Designing a minibinder against Mycoplasma dephospho-CoA kinase

The target is dephospho-CoA kinase from an unclassified Mycoplasma.

Target sequence: MNLERISNHSTAICGEINVGKTTLINELKKMGYKTLILDDYVNYLYQNNNDLINEFKNKIGNFILENNKISKELLKKYILDDFNNIYKLEEIIYPYISNHLINNKYDFVEIPVLESKKIDFSGFFKYVVVVHKKTKFLVENQLINWLNNKNNYIIDRKRKNTNLKFVDIYNDNHDISKKIKKILVKTQ

Starting binder: MDLPEKILAYIRENLIKISLEEFFEDVSELMEENDFDPEEYANEGDEIFEIVFDILRFIYSFLK

This is the structural model for those sequences.
Amino acid sequence: MNLERISNHSTAICGEINVGKTTLINELKKMGYKTLILDDYVNYLYQNNNDLINEFKNKIGNFILENNKISKELLKKYILDDFNNIYKLEEIIYPYISNHLINNKYDFVEIPVLESKKIDFSGFFKYVVVVHKKTKFLVENQLINWLNNKNNYIIDRKRKNTNLKFVDIYNDNHDISKKIKKILVKTQ
Amino acid sequence: MDLPEKILAYIRENLIKISLEEFFEDVSELMEENDFDPEEYANEGDEIFEIVFDILRFIYSFLK
């Protein structure tokens, strides 16, 4: 299928936790752009995608299903059985994300994981919007600070090692229209 | 017990017993009590911390 799919002009929206990414992508959706929030899509897959559900049954077992659907609570129990099970989950789930991005032409995709040990999603995009918190102050939650810092490190490597075009948006004042204009000018 | 092992033990004891909101707050407190510097551990290096990161990112992104 995809020998040279890099000509796709899709834009990733990523960056720090709780900095208004979902607000931005919802505004873009209201303007008529085709958008995807990847977290929501994965939740949809758990409930509705028979191929994924059957693959979970065949590769993991019937115990992962509740009412013939993938249960988040049973996924948590599976992770607790062996922490390395997280990588099995990624190996099963991430190809469904990849195939969806190949088969659908989104303008903007909010994506929490641009790159992991099991997959690099950056090849689906020409542009990456990185949303940063307004202030340099750390938030009060140290886990959130760490997740943000790890994600920033991954993004910084992508800036250095790829031809992706980056747009930095700071969650500063209340003017969402200015942020949207910057995104559209740079990516469209 | 070192901090990444403490976090793994906390995940094992509490992930299915409390809300994820409470869980993330508790992990944050555990990090603070152990003088964790979130900038010091931002790059690659510590194998056990890499596993902890992968677990917590998956939970935060796909299980909330």

None of these binders has been made or tested, so all structures and binding effects are computed predictions.

What does M31R/S61T do to the starting baseline, where Met31 rests against the target's Gln142, Leu143 and Trp146, and Ser61 against its Pro112? The pair is predicted to weaken binding greatly. Arg31 keeps only Gln142, and Thr61 just grazes the target. A charged side chain probably suits the leucine and tryptophan poorly, though either edit could be responsible.

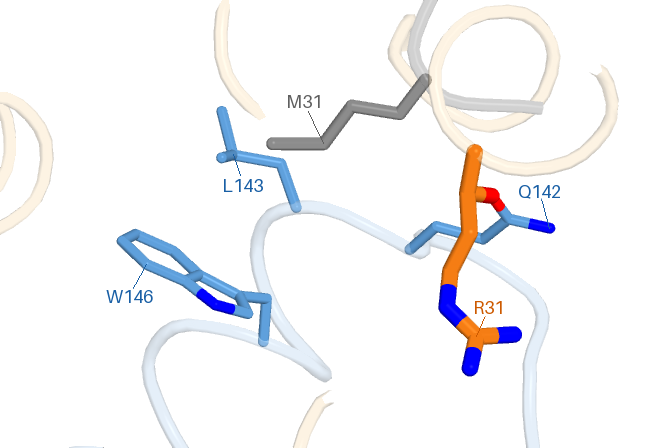
M31R beside the target's Gln142, Leu143 and Trp146, with the old side chain gray, the new one orange and target residues blue. These views use one predicted model apiece and draw its polar contacts as dashes; some don't hold up in repeat predictions, and the text doesn't count them.

How does F53Y/S61H fare, given that Phe53 lies against the target's Trp146, Leu147 and Lys150, and Ser61 meets its Pro112? It is expected to enhance affinity and becomes the baseline. Both new residues keep the same partners, while binder Arg57 gains a salt bridge to the target's Glu90. Histidine may fit beside the proline better than serine or branched threonine, but this round cannot divide the credit.

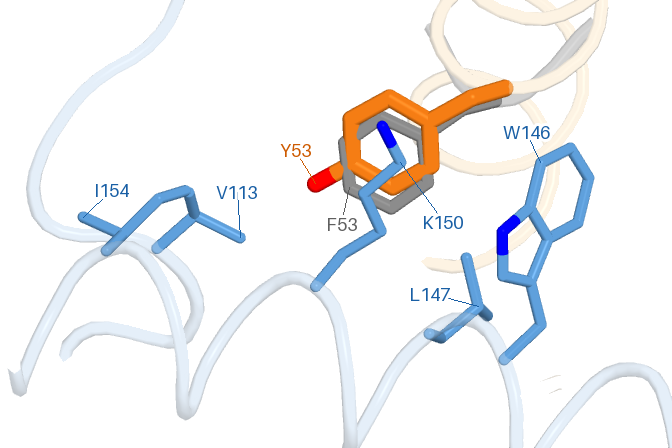
F53Y among the target's Trp146, Leu147 and Lys150.

What about L8W/F58I, where Leu8 touches the target's Phe83 and Phe58 spans its Ile79, Ile86, Leu89, Glu90 and Ile93? This design is far less likely to bind, by the model. Trp8 finds no lasting partner, and Ile58 reaches only Ile86 and Glu90. Isoleucine seems too small for this hydrophobic patch, and tryptophan may be too bulky to replace the leucine.

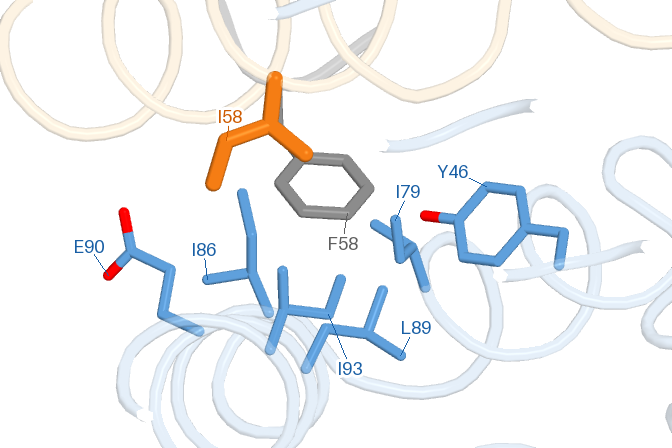
F58I with the target's Ile79, Ile86, Leu89, Glu90 and Ile93.

What follows from I11P/F36L, when Ile11 contacts the target's Phe83 and the loop residue Phe36 its Trp146? The edits are predicted to be very damaging. Neither new residue stays in touch with the target. Proline may distort the binder's first helix, and leucine gives up an aromatic pairing with the tryptophan.

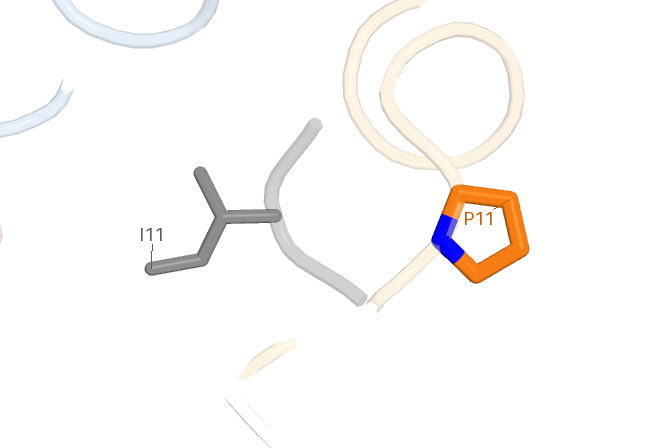
I11P, with the old binder superimposed on the new pose and no target residue near enough to draw.

Where does R12K/L15E lead, with Arg12 lying against the target's Phe83 and Leu15 against its Lys76 and Leu80? It is expected to hurt badly. Lys12 only brushes the target, and Glu15 keeps Leu80 but makes no salt bridge to Lys76. An unpaired charge beside a leucine is a plausible cost.

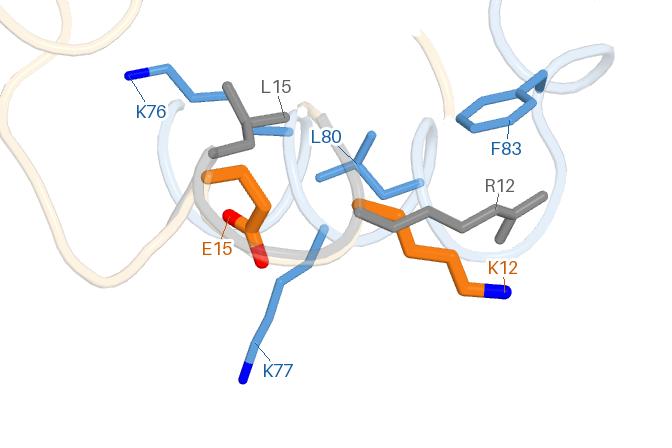
L15E and R12K near the target's Lys76, Leu80 and Phe83.

And R12K/I16T, which again replaces the arginine beside the target's Phe83, along with the isoleucine touching its Lys76, Lys77 and Leu80? This pair is predicted to be tolerated, with no gain, so the baseline stays. Lys12 hydrogen-bonds to the backbone of Leu80, and Thr16 retains only Lys76. Since lysine is acceptable here, L15E is the likelier cause of the previous round's loss.

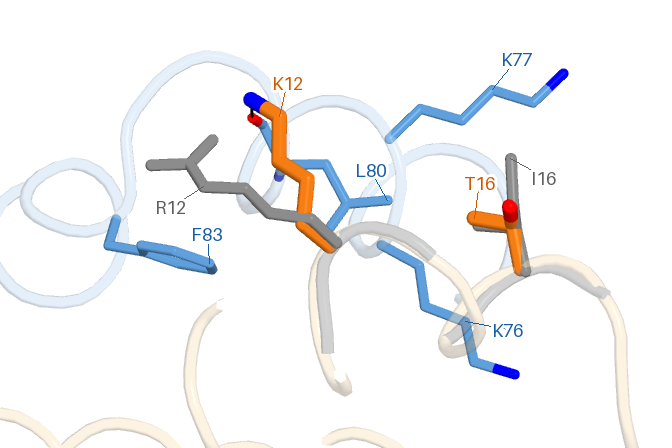
I16T and R12K near the target's Lys76, Lys77, Leu80 and Phe83.

What comes of A42L/F62V, where Ala42 meets the target's Asn149, and Phe62 contacts its Val42 and Tyr94 and makes a backbone hydrogen bond to its Tyr46? Predicted affinity is about the same, and neither edit is kept. Val62 trades those partners for a backbone hydrogen bond to the target's Lys72, while Leu42 adds its Lys150. The changes may offset each other, or the ring may matter little.

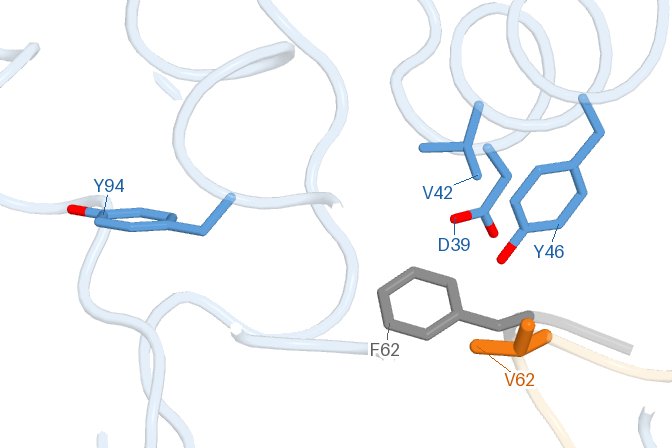
F62V with the target's Asp39, Val42, Tyr46 and Tyr94.

How does the model view I51L/R57M, given that Ile51 only skims the target's Tyr87 and Lys117, while Arg57 pairs with its Glu90 and touches its Val113? The design is about as likely to bind as the baseline, which stands. Leu51 settles against the target's Phe83 and Tyr87, and Met57 turns to its Leu147. New hydrophobic contact may make up for the lost salt bridge.

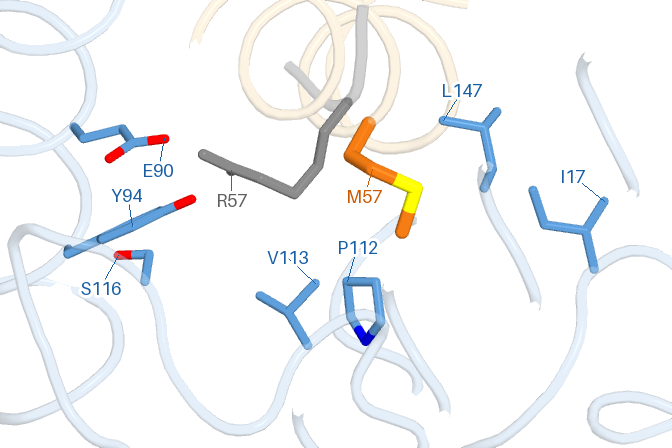
R57M with the target's Glu90, Val113 and Leu147.

What happens with Y60R/F62M, when Tyr60 touches the target's Ile17, Ile144 and Leu147, and Phe62 its Val42, Tyr46 and Tyr94? Little change in affinity is expected, and the baseline holds. Arg60 keeps only Ile17, whereas Met62 preserves the old partners and adds the target's Ile93. Position 62 appears to accept varied hydrophobic side chains.

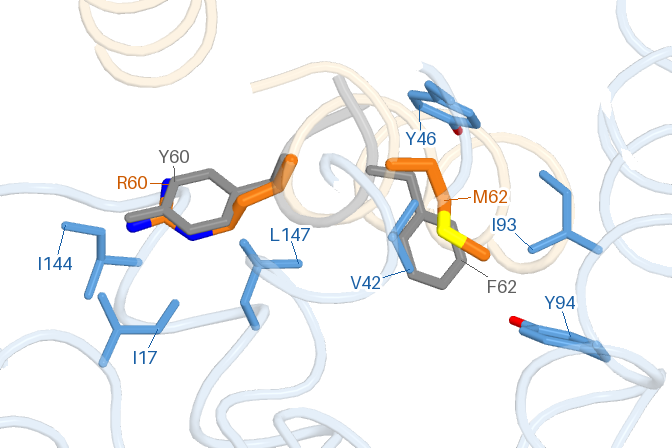
F62M and Y60R with the target's Ile17, Val42, Ile93, Tyr94 and Leu147.

What is the effect of I11G/I55A, where both isoleucines touch the target's Phe83 and Ile55 also meets its Ile86? The pair is predicted to be tolerated, without displacing the baseline. Ala55 keeps both partners, and although Gly11 makes almost no contact, binder Ile7 moves onto Phe83. The earlier loss with I11P/F36L therefore probably reflects proline's backbone constraint or the loop edit, more than the missing isoleucine.

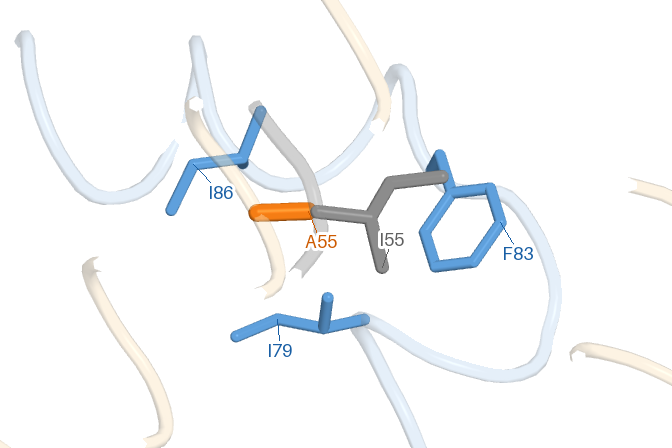
I55A with the target's Ile79, Phe83 and Ile86.

What about F49R/I51L, with Phe49 against the target's Trp146 and Ile51 at the fringe of its Tyr87 and Lys117? This combination is predicted to strengthen binding and is carried forward as the baseline. Arg49 stays on Trp146, where a cation can interact favorably with the ring, and Leu51 again reaches the target's Phe83 and Tyr87. Leucine's shape seems to suit those aromatics, but it brought no net gain alongside R57M, so neither edit earns sole credit.

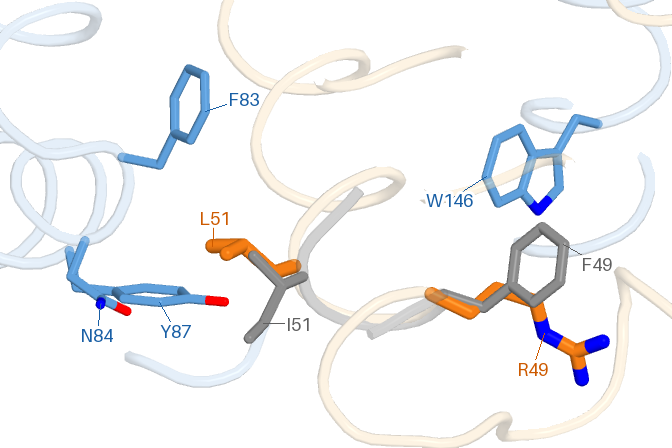
I51L and F49R with the target's Phe83, Tyr87 and Trp146.

How does F36M/I55M compare, given that Phe36 now touches the target's Gln142 and Trp146, and Ile55 its Phe83 and Ile86? It is expected to reduce affinity. Met36 keeps its partners and adds a backbone hydrogen bond to Gln142, while Met55 loses Ile86. A long side chain may fit position 55 less well than isoleucine or alanine, or position 36 may prefer its ring.

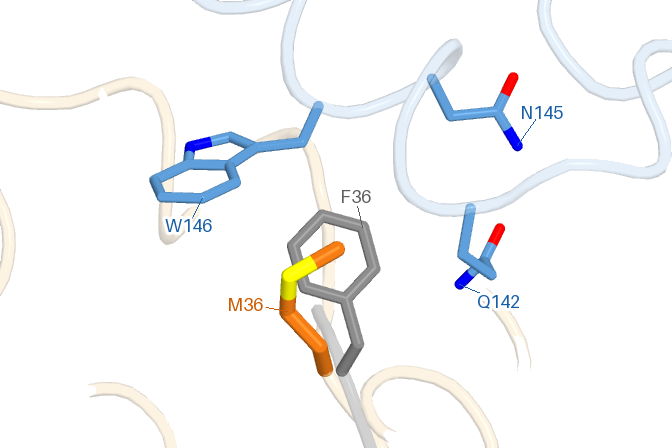
F36M with the target's Gln142, Asn145 and Trp146.

What does L15V/E44R bring, where Leu15 contacts the target's Lys76 and Leu80, and Glu44 only brushes its Lys150? The model makes this design much less likely to bind. The binder shifts on the target, leaving Val15 with faint contact and Arg44 with nothing lasting. Both replacements of Leu15 accompany large predicted losses, suggesting that its hydrophobic reach matters, though a positive charge near Lys150 could also contribute.

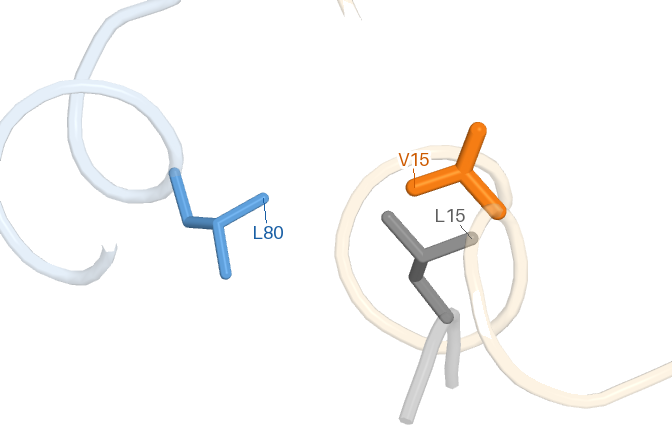
L15V near the target's Leu80, with the old binder superimposed on the new pose.

Where does I7L/F24Y leave the design, when Ile7 hardly reaches the target's Trp146 and Phe24 lies on its Leu143? Predicted binding is essentially unchanged, so the baseline remains. Leu7 now meets Trp146, and Tyr24 keeps Leu143 while making a backbone hydrogen bond to the target's Asn141. The contacts do not explain why these additions bring no benefit.

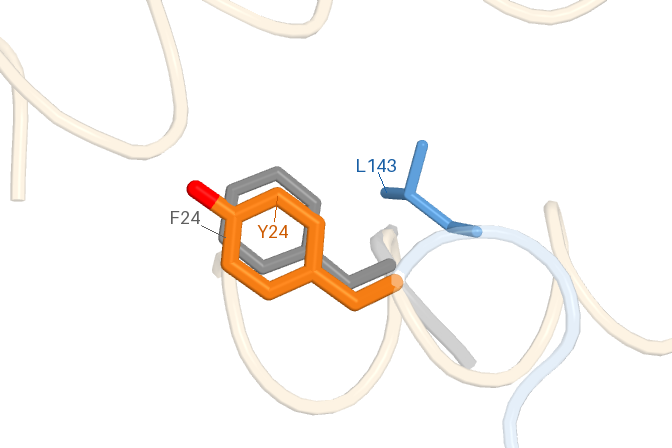
F24Y beside the target's Leu143.

And E44S/Y53F, with Glu44 at the edge of the target's Lys150, and Tyr53 against its Trp146, Leu147 and Lys150? The edits are expected neither to help nor to hurt, and are not kept. Ser44 remains peripheral, and Phe53 holds the same partners as tyrosine. The hydroxyl looks dispensable, which points to S61H as the likelier source of the earlier gain.

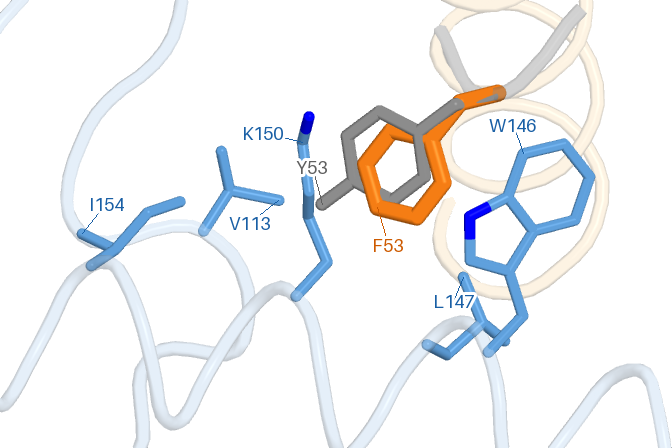
Y53F among the target's Trp146, Leu147 and Lys150.

The best design overall carries F49R/I51L/F53Y/S61H. It has a confidently modelled interface and is predicted to bind far better than the start.

Final binder: MDLPEKILAYIRENLIKISLEEFFEDVSELMEENDFDPEEYANEGDEIRELVYDILRFIYHFLK

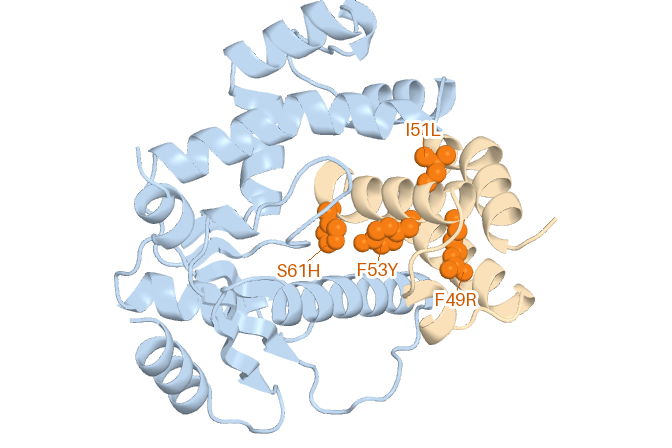
The final complex, with the target pale blue, the binder pale orange and the side chains that differ from the start as orange spheres.

What does this target want from a binder? The predictions favor hydrophobic cover on two surfaces, though paired edits leave individual contributions uncertain. Around the target's Leu143, Trp146 and Leu147, they favor binder Met31, Phe36 and Arg49, with either phenylalanine or tyrosine at 24 and 53. Along the target's stretch from Lys76 to Ile93, they favor leucines at binder positions 8, 15 and 51, a broad ring at 58, and isoleucine or alanine at 55.

Among polar residues, the predictions favor His61, which in the final model touches the target's Pro112 and hydrogen-bonds to its Asp39. Binder Glu50, Asp54 and Arg57 pair with the target's Lys150, Lys117 and Glu90 respectively, although the Arg57 bridge appears replaceable. Binder positions 12, 16, 42, 60 and 62 tolerate the substitutions tried in at least one pairing.

The predictions argue against charge at binder positions 15 and 31, smaller side chains at 15 and 58, tryptophan at 8, proline in the first helix and removing the ring at 36. Threonine at 61, arginine at 44 and methionine at 55 also appear only in designs predicted to bind more weakly.